# A minibinder at the surface of a ribonuclease P protein

The starting design is a 65-residue minibinder that rests helix 1, a loop and the edge of strand 3 against the ribonuclease P protein component of a Bacillota bacterium. All structures and binding effects here are computational predictions, with no experimental measurements behind them.

Target sequence: MGLPREMRLRRGADYRRAFAYGRRKANRLLTLYYLKNDQRVSRVGLVLGRRVGNAVQRNKVRRRLQEILRGRWNEIKDGRDLVLVVRKEAKDADFRQLAQAVADLTARAGLTKGDQDGMDDGSLEVDGGRP

Starting binder: MIEVYVELRDEKGNVVGVLRLRFPSDMSIEDIMEEVLDAVEDFLDRKGKEPLSDYQIRITEVEVD

The two are predicted to dock like this:
Amino acid sequence: MGLPREMRLRRGADYRRAFAYGRRKANRLLTLYYLKNDQRVSRVGLVLGRRVGNAVQRNKVRRRLQEILRGRWNEIKDGRDLVLVVRKEAKDADFRQLAQAVADLTARAGLTKGDQDGMDDGSLEVDGGRP
Amino acid sequence: MIEVYVELRDEKGNVVGVLRLRFPSDMSIEDIMEEVLDAVEDFLDRKGKEPLSDYQIRITEVEVD
Repeated sequence: MGLPREMRLRRGADYRRAFAYGRRKANRLLTLYYLKNDQRVSRVGLVLGRRVGNAVQRNKVRRRLQEILRGRWNEIKDGRDLVLVVRKEAKDADFRQLAQAVADLTARAGLTKGDQDGMDDGSLEVDGGRP
Repeated sequence: MIEVYVELRDEKGNVVGVLRLRFPSDMSIEDIMEEVLDAVEDFLDRKGKEPLSDYQIRITEVEVD
């Protein structure tokens, strides 16, 4: 099952903006580009290159990531664009490893809804430059 | 045809790579971005083993027919 249309980053301009101006976090499996949008809803794009594997392997990883994102989407702060670039090390990752990789990046990027008012809304300019 | 120009910049803003790619005009944006990122990673591998996350990726598309 793919991502709902309203969750998908669907315009080239939106991808270009994320890659050019987005903040970046990475772990072993994924690279995350993210930035605040002005759409009131968050959106995500998945980018899997041939380094991840053949078409069958890439589709398997894509479907797993889509399921993970759908299951967590209500925990993600609103108003952010996300691009997940899948690294070659994800080729043989199972569902749990991919879920952990997504959770790691969204937490480190401050994209998870918290109980704190305004603590981290993705507009922090220094999240990659912490002292 | 769509021509895609890709400029890679380091954290200081220096241009470290320029790529030019072409795609059919009816290719989906998702597929275009996947091919672009493949080309970028190939380029970075040839220049060294820096991670993708070290770079800004500036993409410009131009329809050419």

The binder's I29, M33, L37 and I59 cover a largely nonpolar patch built around target Y15, F19, V47 and V85. Acidic residues along helix 1 face target R50, R51 and R62, while binder I57 forms backbone hydrogen bonds with target F19 and A20. Each round makes replacements in the running best, initially this design, and is compared with it.

## The acidic middle of helix 1

Round 1 combines E34D and Q56R. Binder E34 lies against target V47 and L48, hydrogen-bonds to the L48 backbone and forms a salt bridge with R62; Q56 only grazes target F19, A20 and R24. Predicted stability is about unchanged, and the pair is not kept. D34 loses V47 but preserves the hydrogen bond and salt bridge, so a shorter acid may suffice. R56 bonds to the target backbone at F19 and G22, a gain perhaps offset by its closeness to the positive R24.

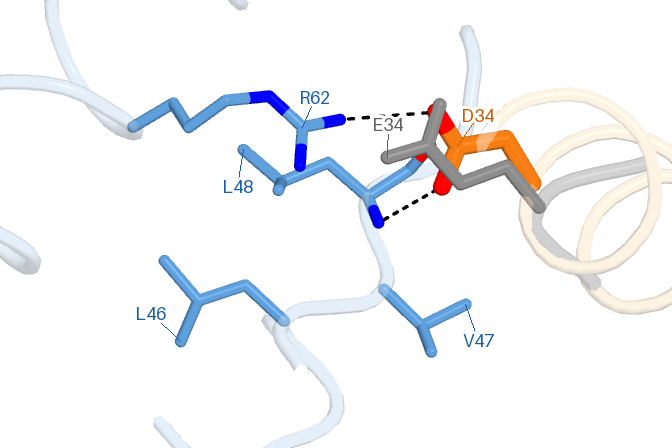
E34D beside target L46, V47, L48 and R62, with the old side chain gray, the new one orange and target residues blue. The close-ups each come from a single predicted structure, whose polar contacts are dashed; the text counts only contacts that most of the models share.

Round 2 makes E35D, shortening an acid that pairs with target R50. The replacement is computed to be neutral, and the running best stands. D35 makes the same salt bridge, which suggests that the extra length adds little.

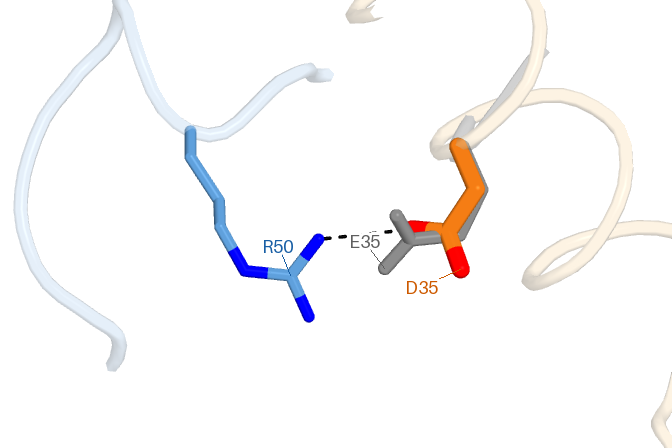
E35D with target R50.

In round 3, E34V replaces the binder's link to target R62 and the L48 backbone, while L52I changes a loop residue touching target V85. Together they are predicted to destabilize the complex greatly and are dropped. V34 still meets V47 and L48 but can form neither polar interaction, and I52 leaves V85, merely brushing target T31 and Y33. Losing the carboxylate is a plausible cause, though the two effects cannot be separated.

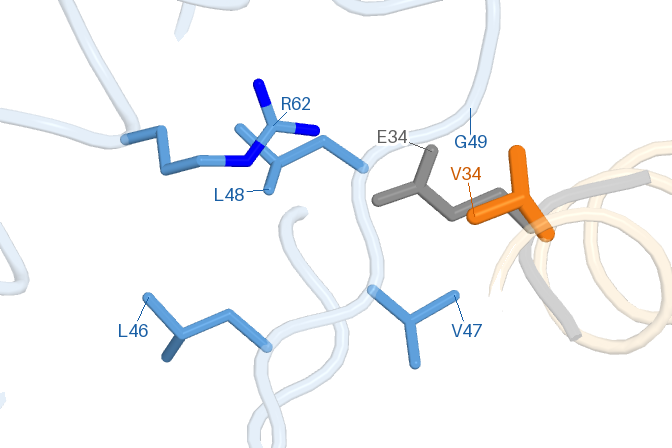
E34V with target L46, V47, L48, G49 and R62.

## Strand 3 and the approach to the loop

Round 4 introduces I59D where the binder's isoleucine rests against target R16 and F19. This is computed to be strongly unfavorable and is discarded. D59 keeps R16 but loses F19, and the neighboring loop lets go of target V85 and R24. A small, charged group is probably a poor cover for the aromatic ring, even with an arginine nearby.

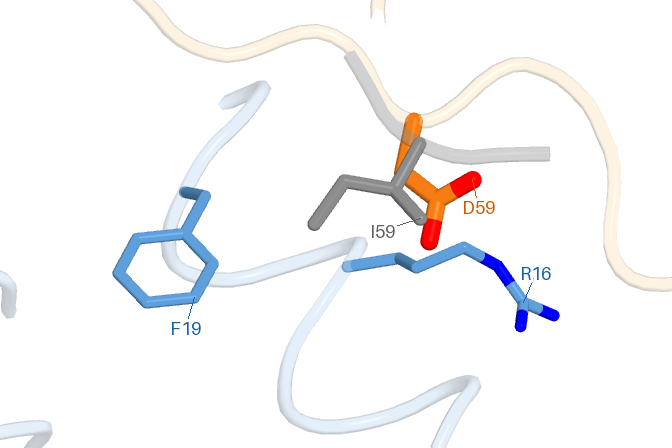
I59D with target R16 and F19.

E41D, in round 5, shortens a helix residue lying along target R51. It is predicted to destabilize the complex, so E41 stays. D41 still touches R51, while binder L52 loses target V85. Aspartate may offer too little nonpolar surface here, although the contacts give no clear explanation.

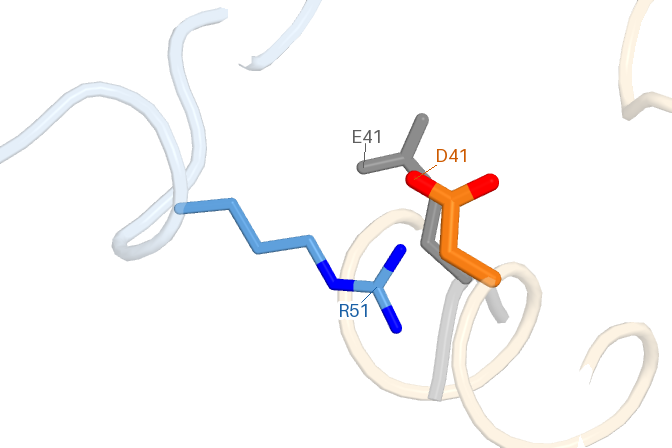
E41D with target R51.

Round 6 tries I59W, putting a large ring in place of the isoleucine that meets target R16 and F19. The computed effect is unfavorable, and I59 remains. W59 touches both residues, but binder M33 loses target F19 and L52 loses V85. The ring may crowd its neighbors; taken with I59D, this points to a medium-sized nonpolar residue.

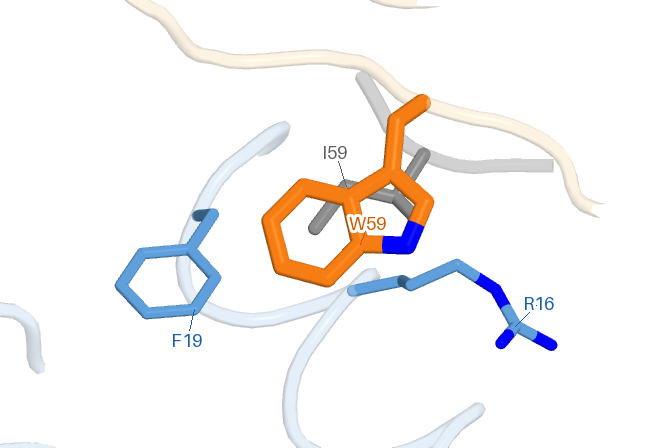
I59W with target R16 and F19.

Round 7 makes Y55W in the loop, where the tyrosine has only glancing contact with target R24 and Y33. The replacement is predicted to destabilize the complex and is set aside. W55 gains a hydrogen bond to target Y33 through the backbone, so the contacts do not account for the result.

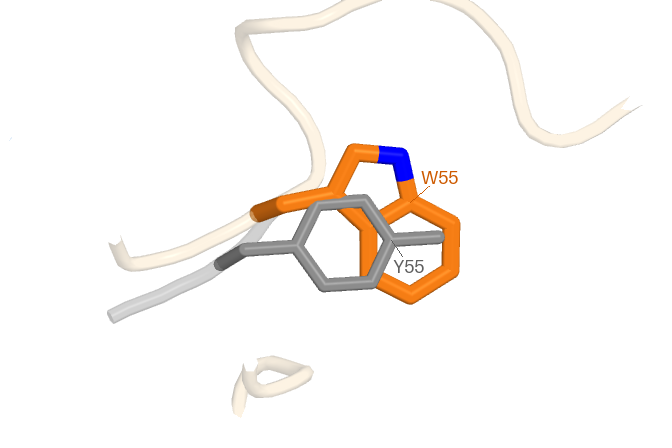
Close-up of Y55W, with no target residue near enough to draw.

## The margins of the interface

Round 8 brings I29V to the start of helix 1, where the isoleucine meets target G12 and Y15. It is predicted to stabilize the complex and enters the running best. V29 keeps both contacts, and binder R58 now rests against target A20. With one carbon fewer, valine may let the helix sit more comfortably against the backbone at G12.

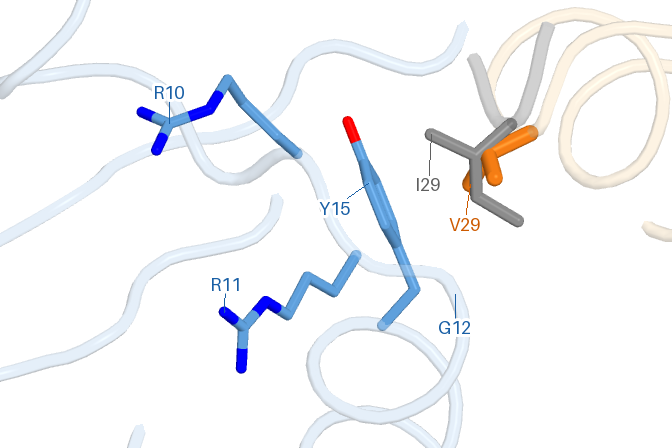
I29V with target R10, R11, G12 and Y15.

In round 9, D54H changes a loop residue that just brushes target R24. This is computed to be favorable and is carried forward. H54 has equally little contact with R24, leaving the gain unexplained at the interface; an effect on the loop's shape is possible.

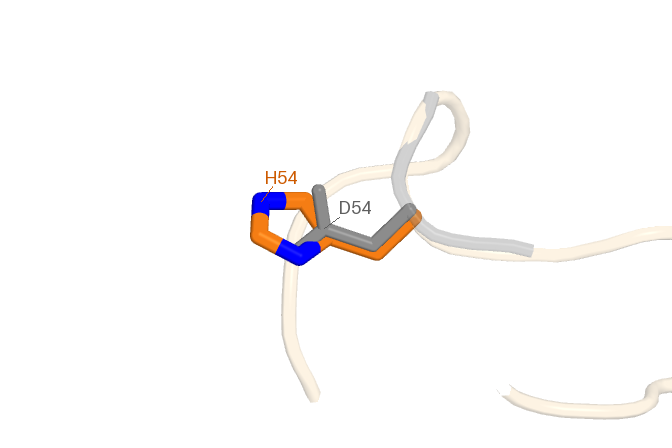
Close-up of D54H, with no target residue near enough to draw.

Round 10 pairs V4Q with D45E. Binder V4, on strand 1, has no lasting contact with the target, while D45 forms a salt bridge with target R51. The pair is predicted to stabilize the complex, and both join the running best. Q4 grazes target R16, and the longer E45 reaches K88 as well as R51. The added bridge could help, but this round cannot assign credit to either replacement.

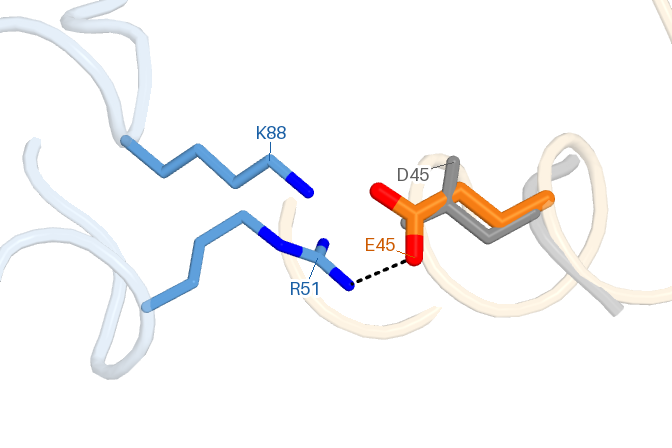
D45E with target R51 and K88.

Round 11 combines E7R, at a position without persistent target contact, with Q56R, where glutamine skims target F19, A20 and R24. The combination is computed to be unfavorable and is not kept. R7 finds no steady partner and R56 leans on target A20, while binder M33 loses F19 and both L37 and L52 lose V85. Extra positive charge may suit this basic target poorly, though Q56R was part of a neutral pair in round 1 and neither replacement is isolated.

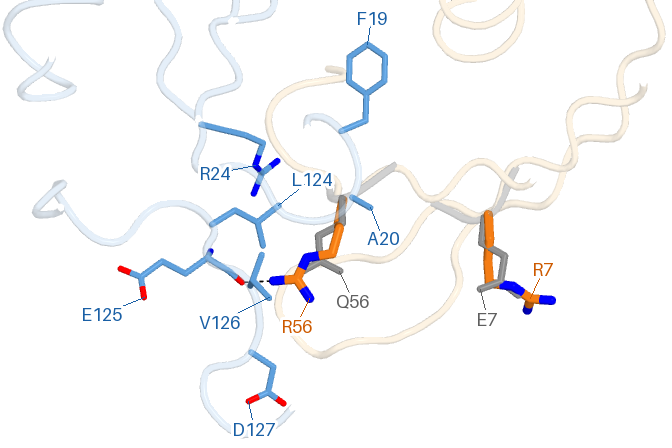
Q56R and E7R with target F19, A20, R24 and L124 through D127.

## Along the face of helix 1

Round 12 uses E35W to replace the acid paired with target R50. Predicted stability hardly moves, and the running best is retained. W35 lies against R50, so contact with the ring may substitute for the salt bridge, or the position may simply matter little.

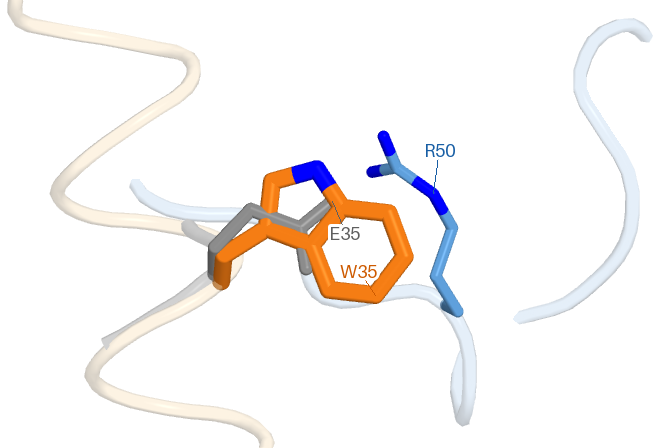
E35W with target R50.

Round 13 applies E35D to the present running best, again shortening the partner of target R50. The computed effect is neutral, and E35 stays. This time D35 has no consistent target contact, and binder E41 loses a salt bridge it has formed with target R51. The bridge at position 35 appears dispensable.

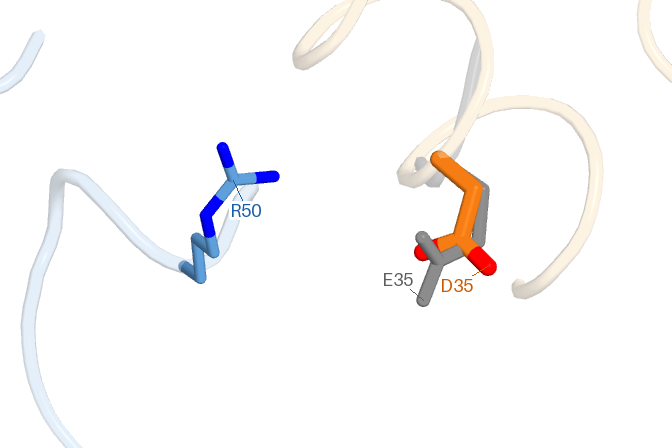
E35D with target R50.

Round 14 makes M33V and I59D. Binder M33 touches target Y15 and F19, while I59 now mainly contacts target R16. A large destabilization of the complex is predicted, and both are dropped. V33 keeps its partners and adds target V47, and D59 forms a salt bridge with R16, but binder L37 loses V85. I59D alone was strongly unfavorable in round 4, so it probably explains much of the loss; the effect of M33V remains unknown.

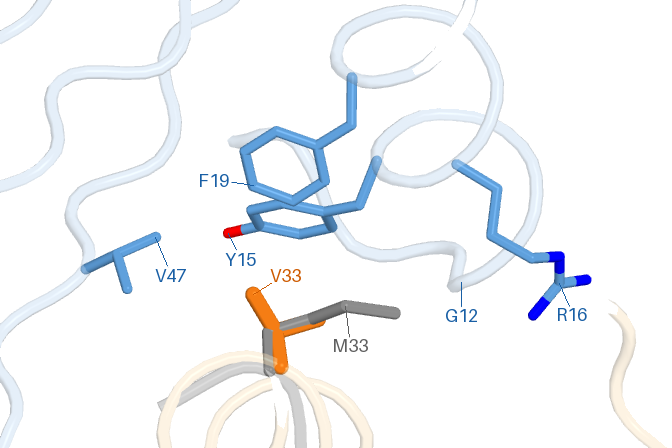
M33V with target G12, Y15, R16, F19 and V47.

L37Q, in round 15, puts an amide where leucine sits among target F19, V47 and V85. It is computed to be unfavorable, so L37 remains. Q37 keeps V47 and V85 and hydrogen-bonds to the target backbone at G49 and V86, but loses F19; binder L52 also leaves V85. The new bonds probably fail to repay the cost of burying a polar group in a nonpolar patch.

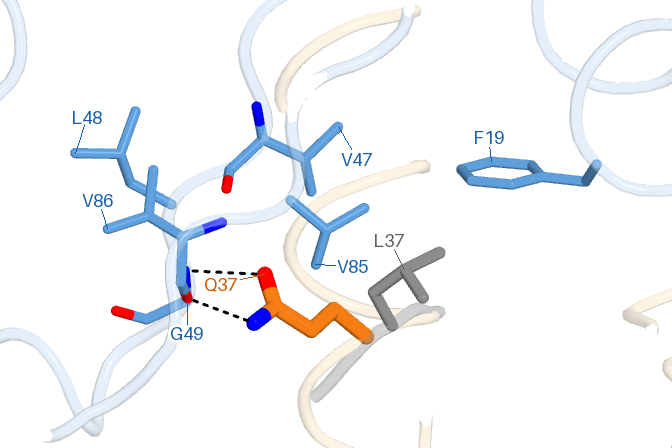
L37Q with target F19, V47, L48, G49, V85 and V86.

## The flanks of strand 3 and helix 1

Round 16 reverses a charge with E61R, where glutamate lies against target R16 and forms a salt bridge with it. The replacement is computed to be neutral and is not adopted. R61 keeps the contact without the bridge, suggesting that this charge pair contributes little.

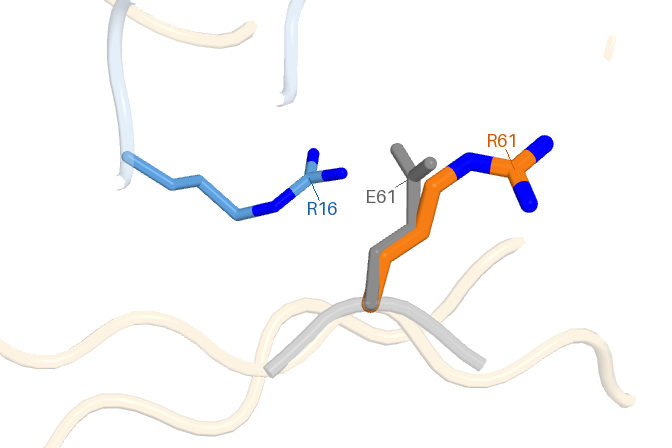
E61R with target R16.

In round 17, R58V shortens a strand residue resting against target A20. Little change in stability is predicted, and R58 stays. V58 scarcely reaches A20, but binder Q56 now touches it and bonds to its backbone, which may compensate.

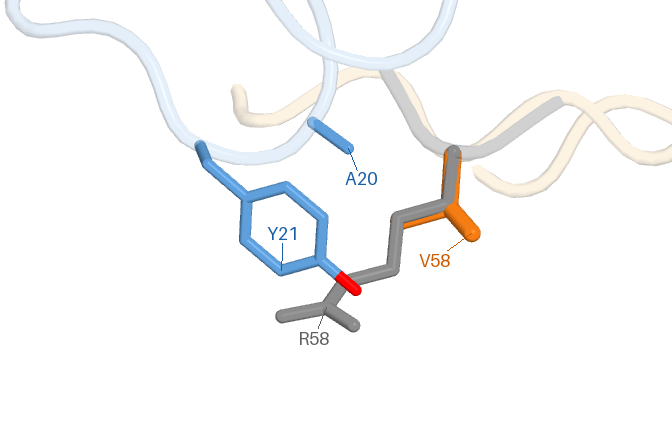
R58V with target A20 and Y21.

Round 18 makes E41I, replacing an acid that both lies along target R51 and pairs with its charge. The computed stability is much the same, leaving the running best in place. I41 keeps the contact without the salt bridge, and binder E45 loses target K88. Since aspartate was unfavorable here, side-chain bulk may matter more than charge.

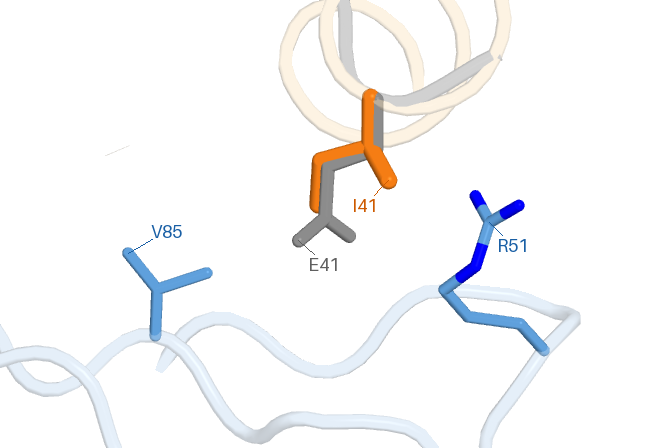
E41I with target R51 and V85.

Round 19 makes E45D, shortening the acid that bridges target R51 and K88. The effect is computed to be neutral, so E45 is retained. D45 keeps only R51, while binder E30 gains a salt bridge with target R8. The K88 bridge therefore seems unlikely to explain round 10 by itself, and V4Q may have contributed.

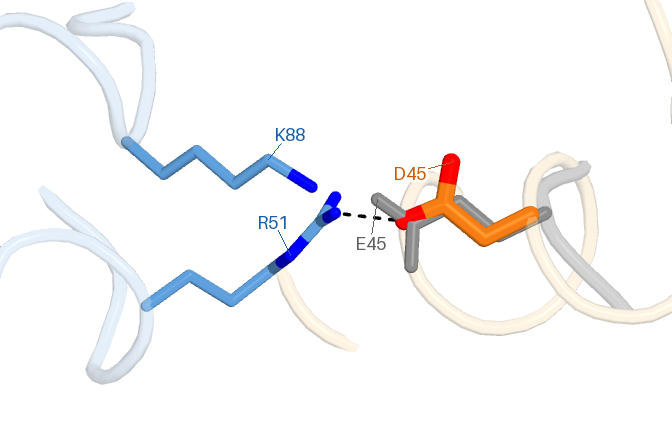
E45D with target R51 and K88.

## What the target asks of a binder

The overall best is the design from round 10, carrying V4Q, I29V, D45E and D54H. It is predicted to form a much more stable complex than the starting design, with a confidently modelled interface.

Final binder: MIEQYVELRDEKGNVVGVLRLRFPSDMSVEDIMEEVLDAVEDFLERKGKEPLSHYQIRITEVEVD

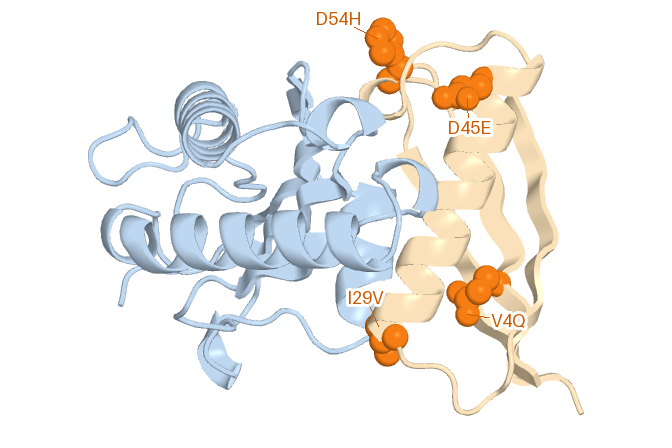
The whole final complex, with the target pale blue, the binder pale orange and side chains that differ from the start as orange spheres.

The predictions favor nonpolar side chains of modest size over target Y15, F19, V47 and V85, with valine at binder position 29, leucine at 37 and isoleucine at 59, beside target R16. Binder M33 and L52 complete this surface, though neither was changed alone, and I57 supplies backbone pairing with target F19 and A20. An acid at binder position 34, able to reach target R62 and the L48 backbone, looks worth preserving, although the evidence comes from paired replacements. In the binder's loop, the predictions prefer histidine to aspartate at 54 and tyrosine to tryptophan at 55.

Binder acids line target R50 and R51, but individual salt bridges often appear expendable. Position 41 accepts glutamate or isoleucine, 45 accepts either acid, and 35, 58 and 61 tolerate quite different side chains. The predictions argue against aspartate at 41 or 59, tryptophan at 59, glutamine at 37, and arginines added together at 7 and 56. Above all, they favor keeping the nonpolar patch snugly covered over adding a hydrogen bond or salt bridge at its expense.